An antibody Fv against a halobacterial glyoxylate reductase

The methionine that begins the target chain sits in a loop at one side of the binding site, which also takes in an aspartate, a glutamine and isoleucines on nearby strands. The target is glyoxylate reductase from Halobacteria, possibly just one domain of it, and the binder is an antibody Fv. All structures and binding outcomes here were predicted by computer, and none was measured.

Target sequence: MRVLVTDPIADAGIERLRAAGHEVVTAYDAAGTALLDAVADADGLIVRSGTDVTEELFAAAPDLQIVGRAGIGVDNIDIDAATDHGVIVANAPEGTSAQLPNTPLE

Starting Fv: VH: EVQLLQSGAELVRPGALVKLSCKASGFSVTKLIIHWVKQRPEQGLEWFGWIFPAIGLTIYDPKFQGKASITADTSSNTAYLQLSSLTSEDTAVYYCAGMKKLYSPLEYWGQGTSVTVSS VL: DVLMTQTPLSLPVSLGDQASISCRSSQSLLLSKDNNILEWYLQKPGQSPKLLIYKASNRASGVPDRFSGSGSGTDFTLKISRVEAEDLGVYYCFQGLYYPNTFGGGTKLEIK

This is the structural model for those sequences.
């Protein structure tokens, strides 16, 4: 999949994604229109705390399937918007958590 | 063009194990969520679960979780359904079906794999 | 589990008739406003199921406009305005909102 990384993560994380066969594109410090343009072709998005993932972002990313948050927490991600757009939200250090209606807490 | 090609028919004995394959072509399996669906002879469709191969996430119907194991191998662009402890109730056609995103429809269907459990 | 109840189970028609198939769910299928996670599939004899309608009312690519879906929440209808021979087979409704995902029991459209 085509994975956009908008906040700096360890080089080892980038290498693991590429080794798994993903196309990794970095756009550190992208904001506003630049962020919306960068995300338009993405299948996955990796953020930390530096990027707000909003309804506007989801609307600009019709092919987006998953947002991964490196680190703890997901408060910069609009979970209701992710659900409306069919996007899985995952937190890598704590494993995978999906924000789906009707899914039991795992 | 996304196409899902399933493995060939299986004739197996009760108590055996079978592993069915569903190979994607024209598209990376990491861009799909692959569902598995059972259809017994002259009966309806019964959903087993799905896998999102990009992250290895699976969801099962709890009624089949001990019967079915859903996996994928992204290097071969293939999803798998493993059925264990086979009985005559497992005689059916098994379909894989692909969807692009959560809450999207099952747009792509494999041709089905017939499994016959015979003593 | 969300129960999907289709009626009728068998629908004999003459070619050119209008056909109407009902699907009722035991829970609302609304994900959000106007977004029902409800699909219709046709399975012709000896074939895999094929998507006809998604989000209750949107026709899939290549599906003729004589097929229409309607309804919201728990009550859904598939209509065929003029049945053709190629429309014969078993129709299934499907909900993708709740796990386990569930199919309706099917409606066989067949010649009188």
């Amino acid at each position: 999949m085509r994975v956009l990384v908008t906040d700096p993560i360890a080089d080892a994380g980038i290498e693991r994604l590429r080794a798994a066969g993903h196309e990794v594109v970095t756009a550190y410090d992208a904001a506003g229109t630049a962020l919306l343009d960068a995300v338009a072709d993405a299948d996955g998005l990796i953020v930390r705390s530096g990027t707000d993932v909003t309804e506007e972002l989801f609307a600009a990313a019709p092919d987006l399937q998953i947002v991964g948050r490196a680190g703890i927490g997901v408060d910069n991600i609009d979970i209701d918007a992710a659900t409306d757009h069919g996007v899985i939200v995952a937190n890598a250090p704590e494993g995978t958590s999906a924000q789906l209606p009707n899914t039991p807490l795992e | 063009e996304v196409q899902l090609l399933q493995s060939g028919a299986e004739l197996v004995r009760p108590g055996a194990l079978v592993k069915l394959s569903c190979k994607a072509s024209g598209f990376s399996v990491t861009k799909l969520i692959i569902h598995w669906v059972k259809q017994r002879p002259e009966q309806g469709l019964e959903w087993f679960g799905w896998i999102f191969p990009a992250i290895g996430l699976t969801i099962y119907d709890p009624k089949f979780q001990g019967k079915a194991s859903i996996t994928a191998d992204t290097s071969s662009n293939t999803a798998y359904l493993q059925l264990s402890s086979l009985t005559s109730e497992d005689t059916a056609v098994y379909y894989c079906a692909g969807m692009k995103k959560l809450y999207s429809p099952l747009e792509y269907w494999g041709q089905g794999t017939s499994v016959t459990v015979s003593s | 589990d969300v129960l999907m109840t289709q009626t009728p189970l068998s629908l004999p028609v003459s070619l050119g008739d209008q056909a109407s198939i009902s699907c009722r769910s035991s829970q609302s299928l609304l994900l959000s406003k106007d977004n029902n996670i409800l699909e219709w599939y046709l399975q012709k004899p000896g074939q895999s199921p094929k998507l006809l309608i998604y989000k209750a009312s949107n026709r899939a690519s290549g599906v003729p406009d004589r097929f229409s879906g309607s309804g919201s929440g728990t009550d859904f209808t598939l209509k065929i305005s003029r049945v053709e021979a190629e429309d014969l087979g078993v129709y299934y409704c499907f909900q993708g909102l709740y796990y386990p995902n569930t199919f309706g029991g099917g409606t066989k459209l067949e010649i009188k």

Numbering runs sequentially along each chain, without an antibody scheme. Binder residues are labelled heavy or light, and all others belong to the target. At the start, heavy CDR-H1 met Met1, Asp43 and Gln65, CDR-H2 covered a largely hydrophobic patch around Ile66, and CDR-H3 ran along the backbone near Leu64 and Gly86. Each variant was built on and compared with the baseline, the best design up to that point.

1. Against the baseline, the heavy Tyr103Val/light Leu97Ser variant lost heavily on predicted affinity. Heavy Tyr103, in CDR-H3, had rested against Pro101, while light Leu97, in CDR-L3, only grazed Asn102. The variant could not be placed reliably on the target, so its contacts were unknown. Aromatic rings stack well on proline, and valine was plausibly too short to substitute, but the light-chain change may also have contributed. Neither substitution was kept.

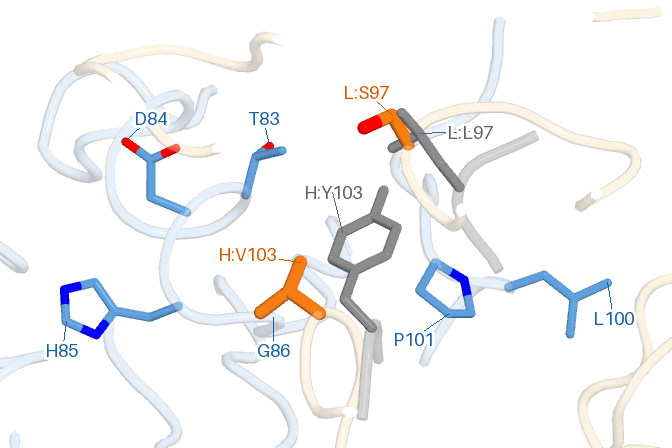
Heavy Tyr103Val/light Leu97Ser near target Thr83, Gly86 and Pro101, with old side chains in gray, new ones in orange and target residues in blue. The close-ups each come from a single predicted structure, whose polar contacts are dashed; the description keeps to bonds found in a majority of the models.

2. Carrying heavy Ile55Leu/Lys101Gly, the Fv was predicted to be a far weaker binder than the baseline. Heavy Ile55, in CDR-H2, had lain against Ile66, and heavy Lys101, in CDR-H3, had hydrogen-bonded to the backbone of Pro62, Leu64 and His85. Again no trustworthy binding mode emerged. A lysine amino group is well suited to a cluster of backbone carbonyls, whereas glycine offers no side chain and loosens the loop. That was a likely cause, although the leucine was never tested alone. Both were dropped.

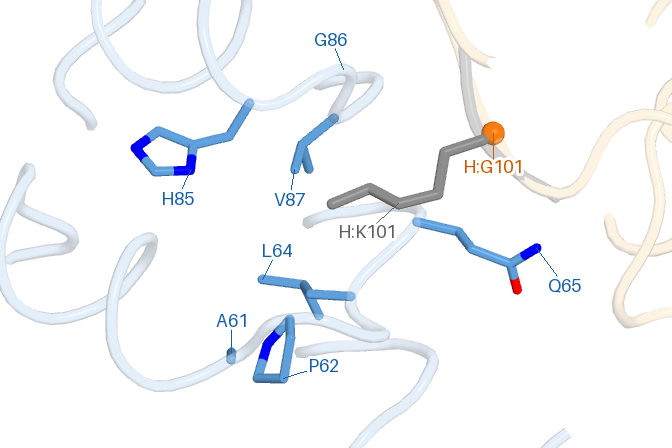
Heavy Lys101Gly, laid onto the earlier design's pose, with target Pro62, Leu64 and His85.

3. With heavy Leu32Val/light Tyr98Arg, predicted binding stayed put. Heavy position 32, in CDR-H1, only brushed Gln65 as either leucine or valine, and light position 98, in CDR-L3, made no lasting contact before or after. The Fv shifted, adding a main-chain hydrogen bond between heavy Leu102 and Gly86 and bringing light Leu31 against Thr83, but to no net benefit. The baseline stood.

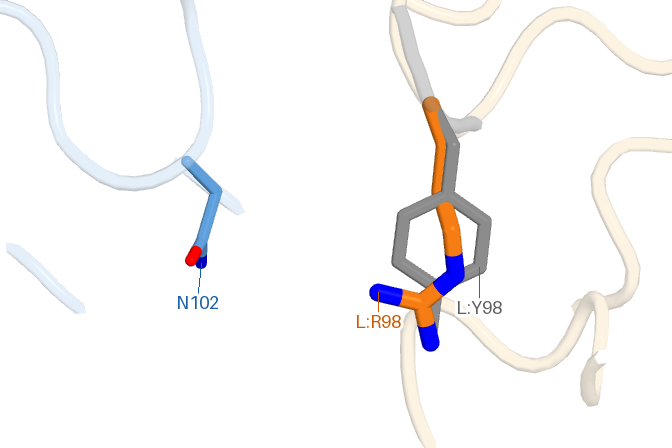
Light Tyr98Arg with target Asn102.

4. Under light Tyr98Lys, the modelled interface became neither stronger nor weaker. Like the tyrosine, the lysine found no stable partner on the target. The same additional contacts of heavy Leu102 and light Leu31 appeared, again without an advantage. A positive charge here seemed to have nothing to pair with, and it was not retained.

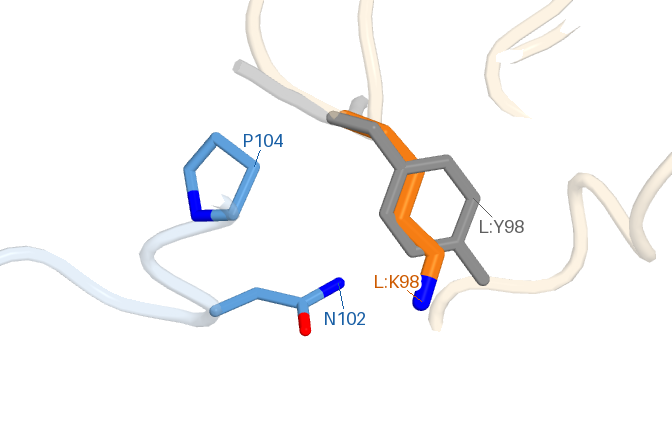
Light Tyr98Lys with target Asn102 and Pro104.

5. When it came to light Tyr98Ile, computed binding stayed where it was. The branched aliphatic side chain engaged the target no more than the ring had, which suggested that this position lay outside the working interface. Tyrosine remained.

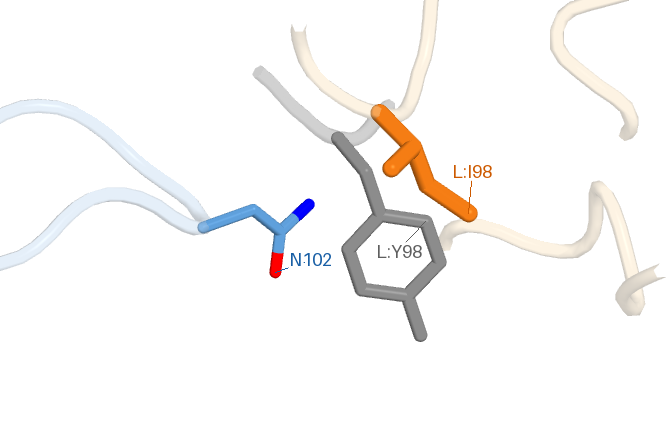
Light Tyr98Ile with target Asn102.

6. The light Tyr98Phe variant tied with the baseline on predicted affinity. Without the hydroxyl, the ring did settle against Asn102, but a nonpolar contact with a polar loop residue was apparently worth little. The position had now accepted basic, aliphatic and aromatic side chains alike, and it was left unchanged.

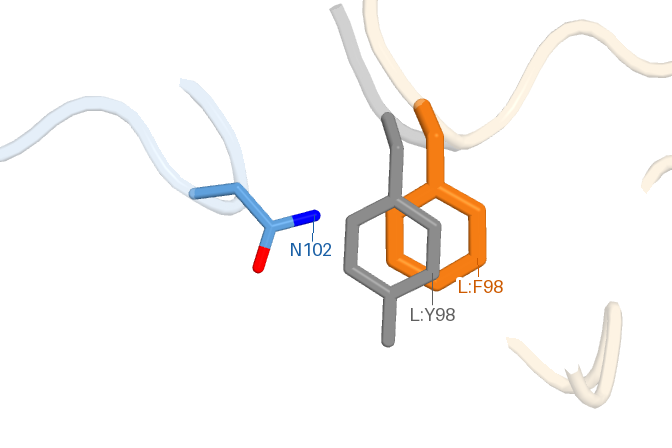
Light Tyr98Phe with target Asn102.

7. Carrying heavy Lys31Arg, the Fv was predicted to be a stronger binder than the baseline. The CDR-H1 lysine had lain against Asp43, formed a salt bridge with it and hydrogen-bonded to Gln65 through its own backbone. Arginine preserved all of this and also reached Met1, while heavy Lys101 gained contact with Gly86. The longer side chain and its flat guanidinium probably filled the space better, enough to offset a close approach to the similarly charged Arg2. This variant became the baseline.

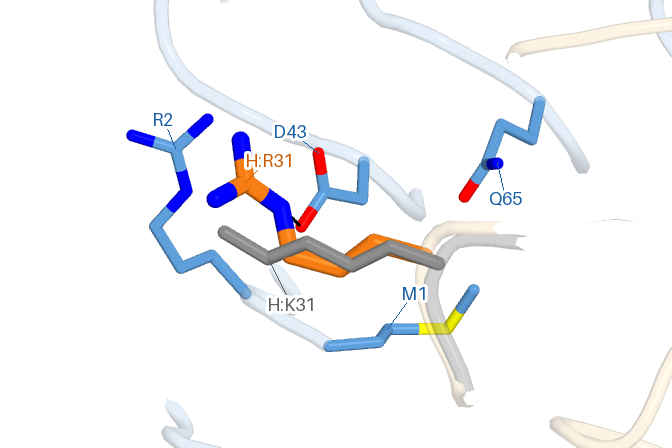
Heavy Lys31Arg with target Met1, Arg2, Asp43 and Gln65.

8. With heavy Phe52Ile, predicted binding went down. The CDR-H2 phenylalanine had spanned Met1, Gln65, Ile66 and Ile88, whereas isoleucine merely skimmed Gln65 and Ile88. Heavy Thr30 also came away from His22, and heavy Arg31 from Met1. A new hydrogen bond between light Ser32 and Asp84 did not compensate. Hydrophobicity alone seemed insufficient without the breadth of a ring, and phenylalanine stayed.

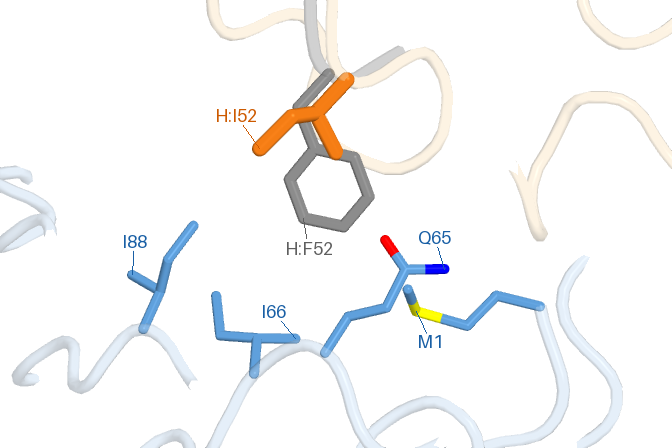
Heavy Phe52Ile with target Met1, Gln65, Ile66 and Ile88.

9. Under heavy Ala54Ser, the modelled interface became weaker. The alanine methyl in CDR-H2 had nestled against Met1, but serine made only glancing contact with Met1 and Gln65. The Fv moved, so that heavy Thr30 lost its hydrogen bond to the Met1 backbone and its contact with His22, and heavy Arg31 left Met1. Gains elsewhere, including a salt bridge from heavy Arg31 to Asp63, fell short. A hydroxyl was probably a poor neighbour for the methionine, and alanine was kept.

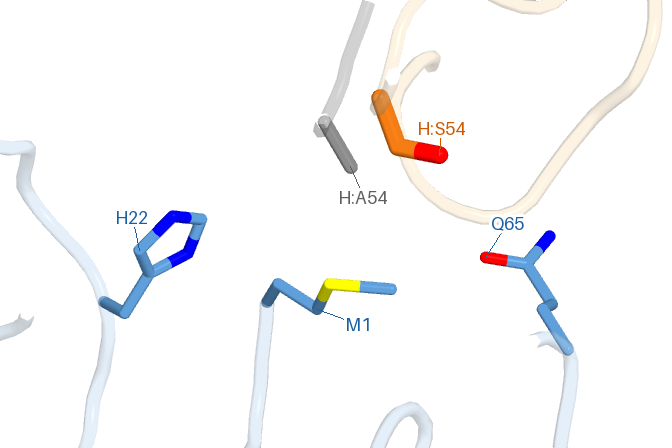
Heavy Ala54Ser with target Met1, His22 and Gln65.

10. When it came to heavy Ile55Phe, computed binding got worse. The ring kept the isoleucine's contact with Ile66 and added Met1, but the pose changed. Heavy Thr30 and Arg31 lost the same contacts as in the previous variant, while the heavy Ala54 backbone bonded to His22 and heavy Tyr103 met Thr83. The extra bulk seems to have levered CDR-H1 away from the target's N-terminus, and the substitution was discarded.

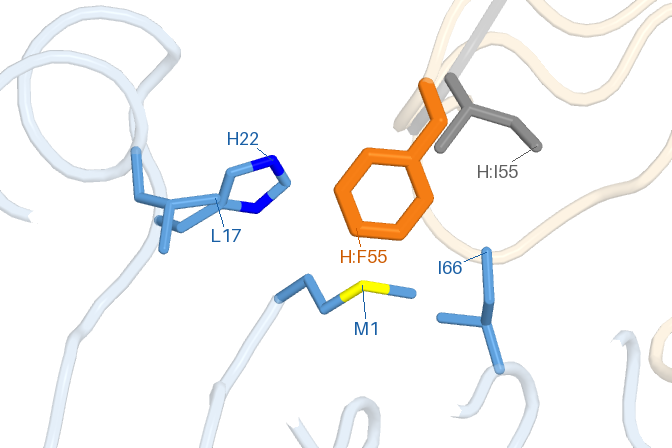
Heavy Ile55Phe with target Met1, Leu17, His22 and Ile66.

11. Against the baseline, the heavy Arg31Val/Leu32Trp variant lost on predicted affinity. Valine still touched Met1 and Asp43 and retained the backbone hydrogen bond to Gln65, but the salt bridge was gone, along with the unfavourable proximity to Arg2. Tryptophan, for all its size, only brushed Gln65, as leucine had. Losing the charge pair was the simplest explanation, though a cost from the tryptophan could not be excluded. Neither was carried forward.

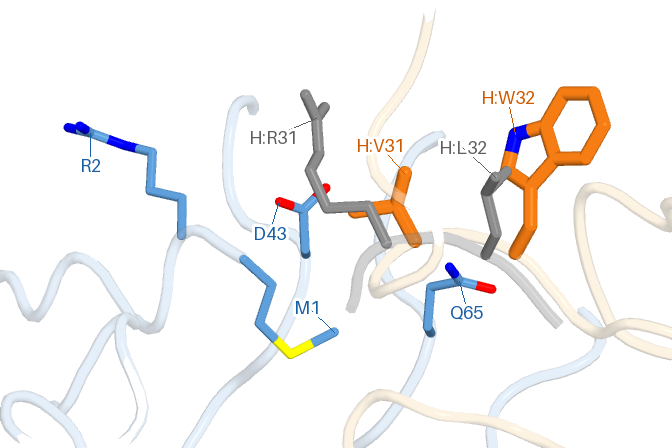
Heavy Arg31Val/Leu32Trp with target Met1, Arg2, Asp43 and Gln65.

12. Carrying heavy Ile55Arg, the Fv was predicted to be a much weaker binder than the baseline. Where isoleucine had lain against Ile66, arginine left the complex without a dependable model. Pressing a long, charged side chain onto a hydrophobic strand was presumably costly. Together with the earlier replacements, this suggested a position sensitive to both shape and polarity, and isoleucine remained.

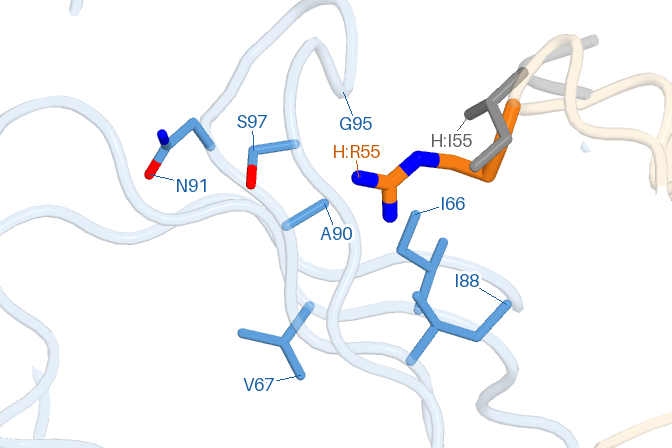
Heavy Ile55Arg, laid onto the earlier design's pose, with target Ile66, Ile88 and Gly95.

13. With heavy Tyr103Trp, predicted binding went up. In the baseline, the tyrosine lay against Gly86 and Pro101. Tryptophan stayed on Gly86 and, although the Pro101 contact dropped out of this model, added a hydrogen bond to the backbone of Thr83. An indole can lie flat over a glycine while offering its NH to a helix carbonyl, which may explain the gain. This became the new baseline.

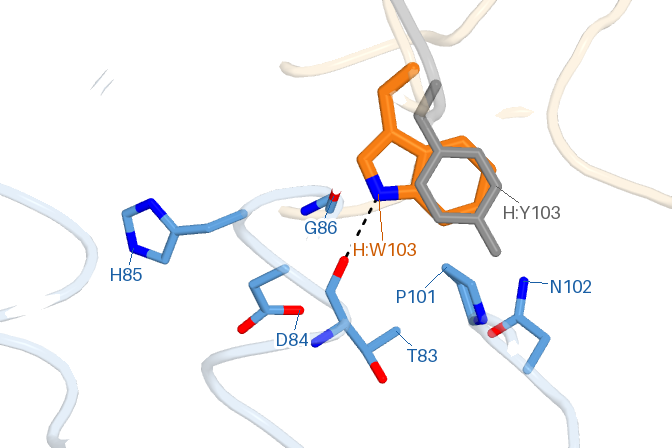
Heavy Tyr103Trp with target Thr83, Gly86 and Pro101.

14. Under heavy Leu102Ile, the modelled interface became neither stronger nor weaker. The CDR-H3 leucine had contacted Gly86, Ile88 and Pro101. Isoleucine held Gly86 and Ile88 but let go of Pro101, and heavy Phe52 slipped off Ile66. Either isomer apparently covered the nonpolar surface adequately, and leucine was retained.

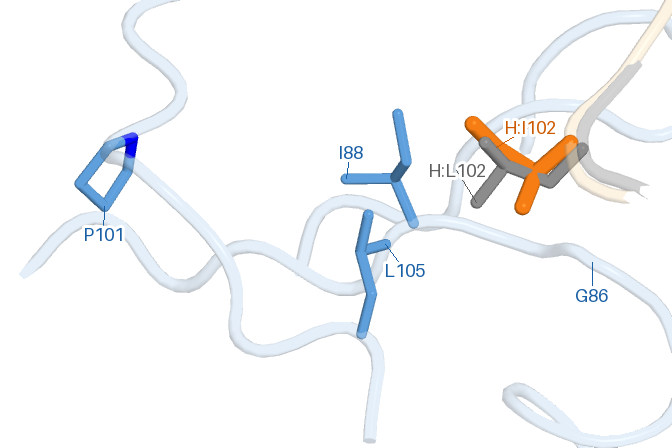
Heavy Leu102Ile with target Gly86, Ile88 and Pro101.

15. When it came to heavy Lys100Arg/light Leu97Phe, computed binding got better. The CDR-H3 lysine had contributed only a backbone hydrogen bond to Gln65. Arginine kept that bond and formed salt bridges with Asp43 and Asp63, despite coming close to Arg2. The light-chain phenylalanine grazed Asn102 just as leucine had. The contacts pointed to the arginine, but neither substitution was tested alone, and both were carried forward.

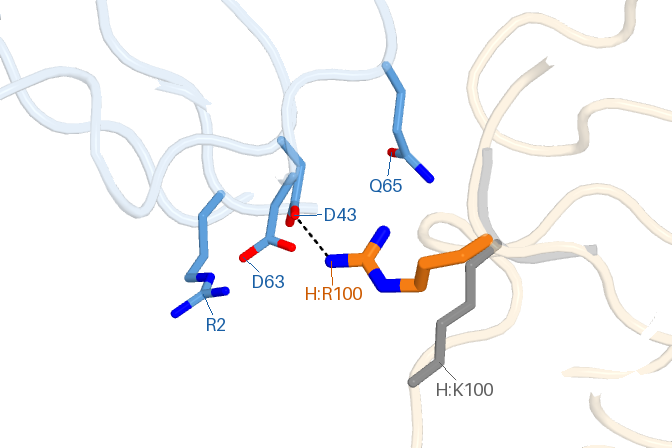
Heavy Lys100Arg with target Arg2, Asp43, Asp63 and Gln65.

The best design overall combined heavy Lys31Arg/Lys100Arg/Tyr103Trp with light Leu97Phe. It was predicted to bind far better than the starting Fv, and its interface was modelled with confidence.

Final Fv: VH: EVQLLQSGAELVRPGALVKLSCKASGFSVTRLIIHWVKQRPEQGLEWFGWIFPAIGLTIYDPKFQGKASITADTSSNTAYLQLSSLTSEDTAVYYCAGMRKLWSPLEYWGQGTSVTVSS VL: DVLMTQTPLSLPVSLGDQASISCRSSQSLLLSKDNNILEWYLQKPGQSPKLLIYKASNRASGVPDRFSGSGSGTDFTLKISRVEAEDLGVYYCFQGFYYPNTFGGGTKLEIK

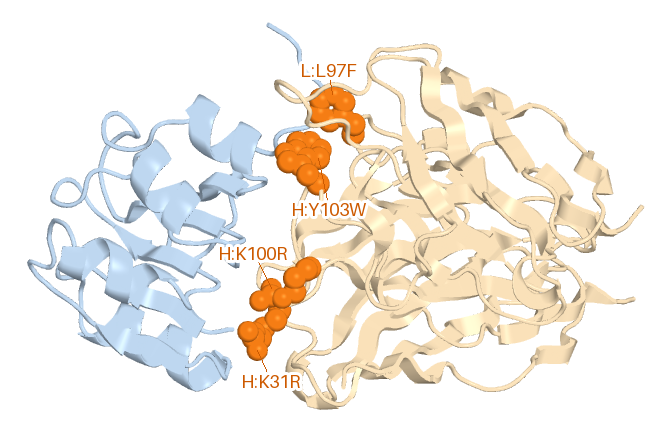
The whole final complex, with the target in pale blue, the binder in pale orange and the side chains that differ from the start as orange spheres.

For this target, the predictions favor an interface carried mainly by the heavy chain. Arginines at heavy 31 and 100 suit the acidic patch of Asp43 and Asp63, even with Arg2 nearby, while their backbones bond to Gln65. The surface formed by Met1, Ile66 and Ile88 calls for closely fitted nonpolar side chains: a ring at heavy 52, alanine at heavy 54 and isoleucine at heavy 55, with heavy Thr30 holding the Met1 backbone. In CDR-H3, the models favor lysine at heavy 101 for the target's exposed backbone, leucine or isoleucine at heavy 102, and tryptophan at heavy 103 over Gly86 and Thr83. Heavy Trp50, heavy Ile59 and light Tyr99 cover Leu100 in the final model but were never varied, and light 98 appears to offer little.

The predictions argue against a smaller side chain at heavy 52, a hydroxyl at heavy 54, and bulk or charge at heavy 55. Cutting back heavy 31, 101 or 103 also looks risky, although that evidence came from paired substitutions. New contacts elsewhere did not make up for pulling CDR-H1 away from Met1.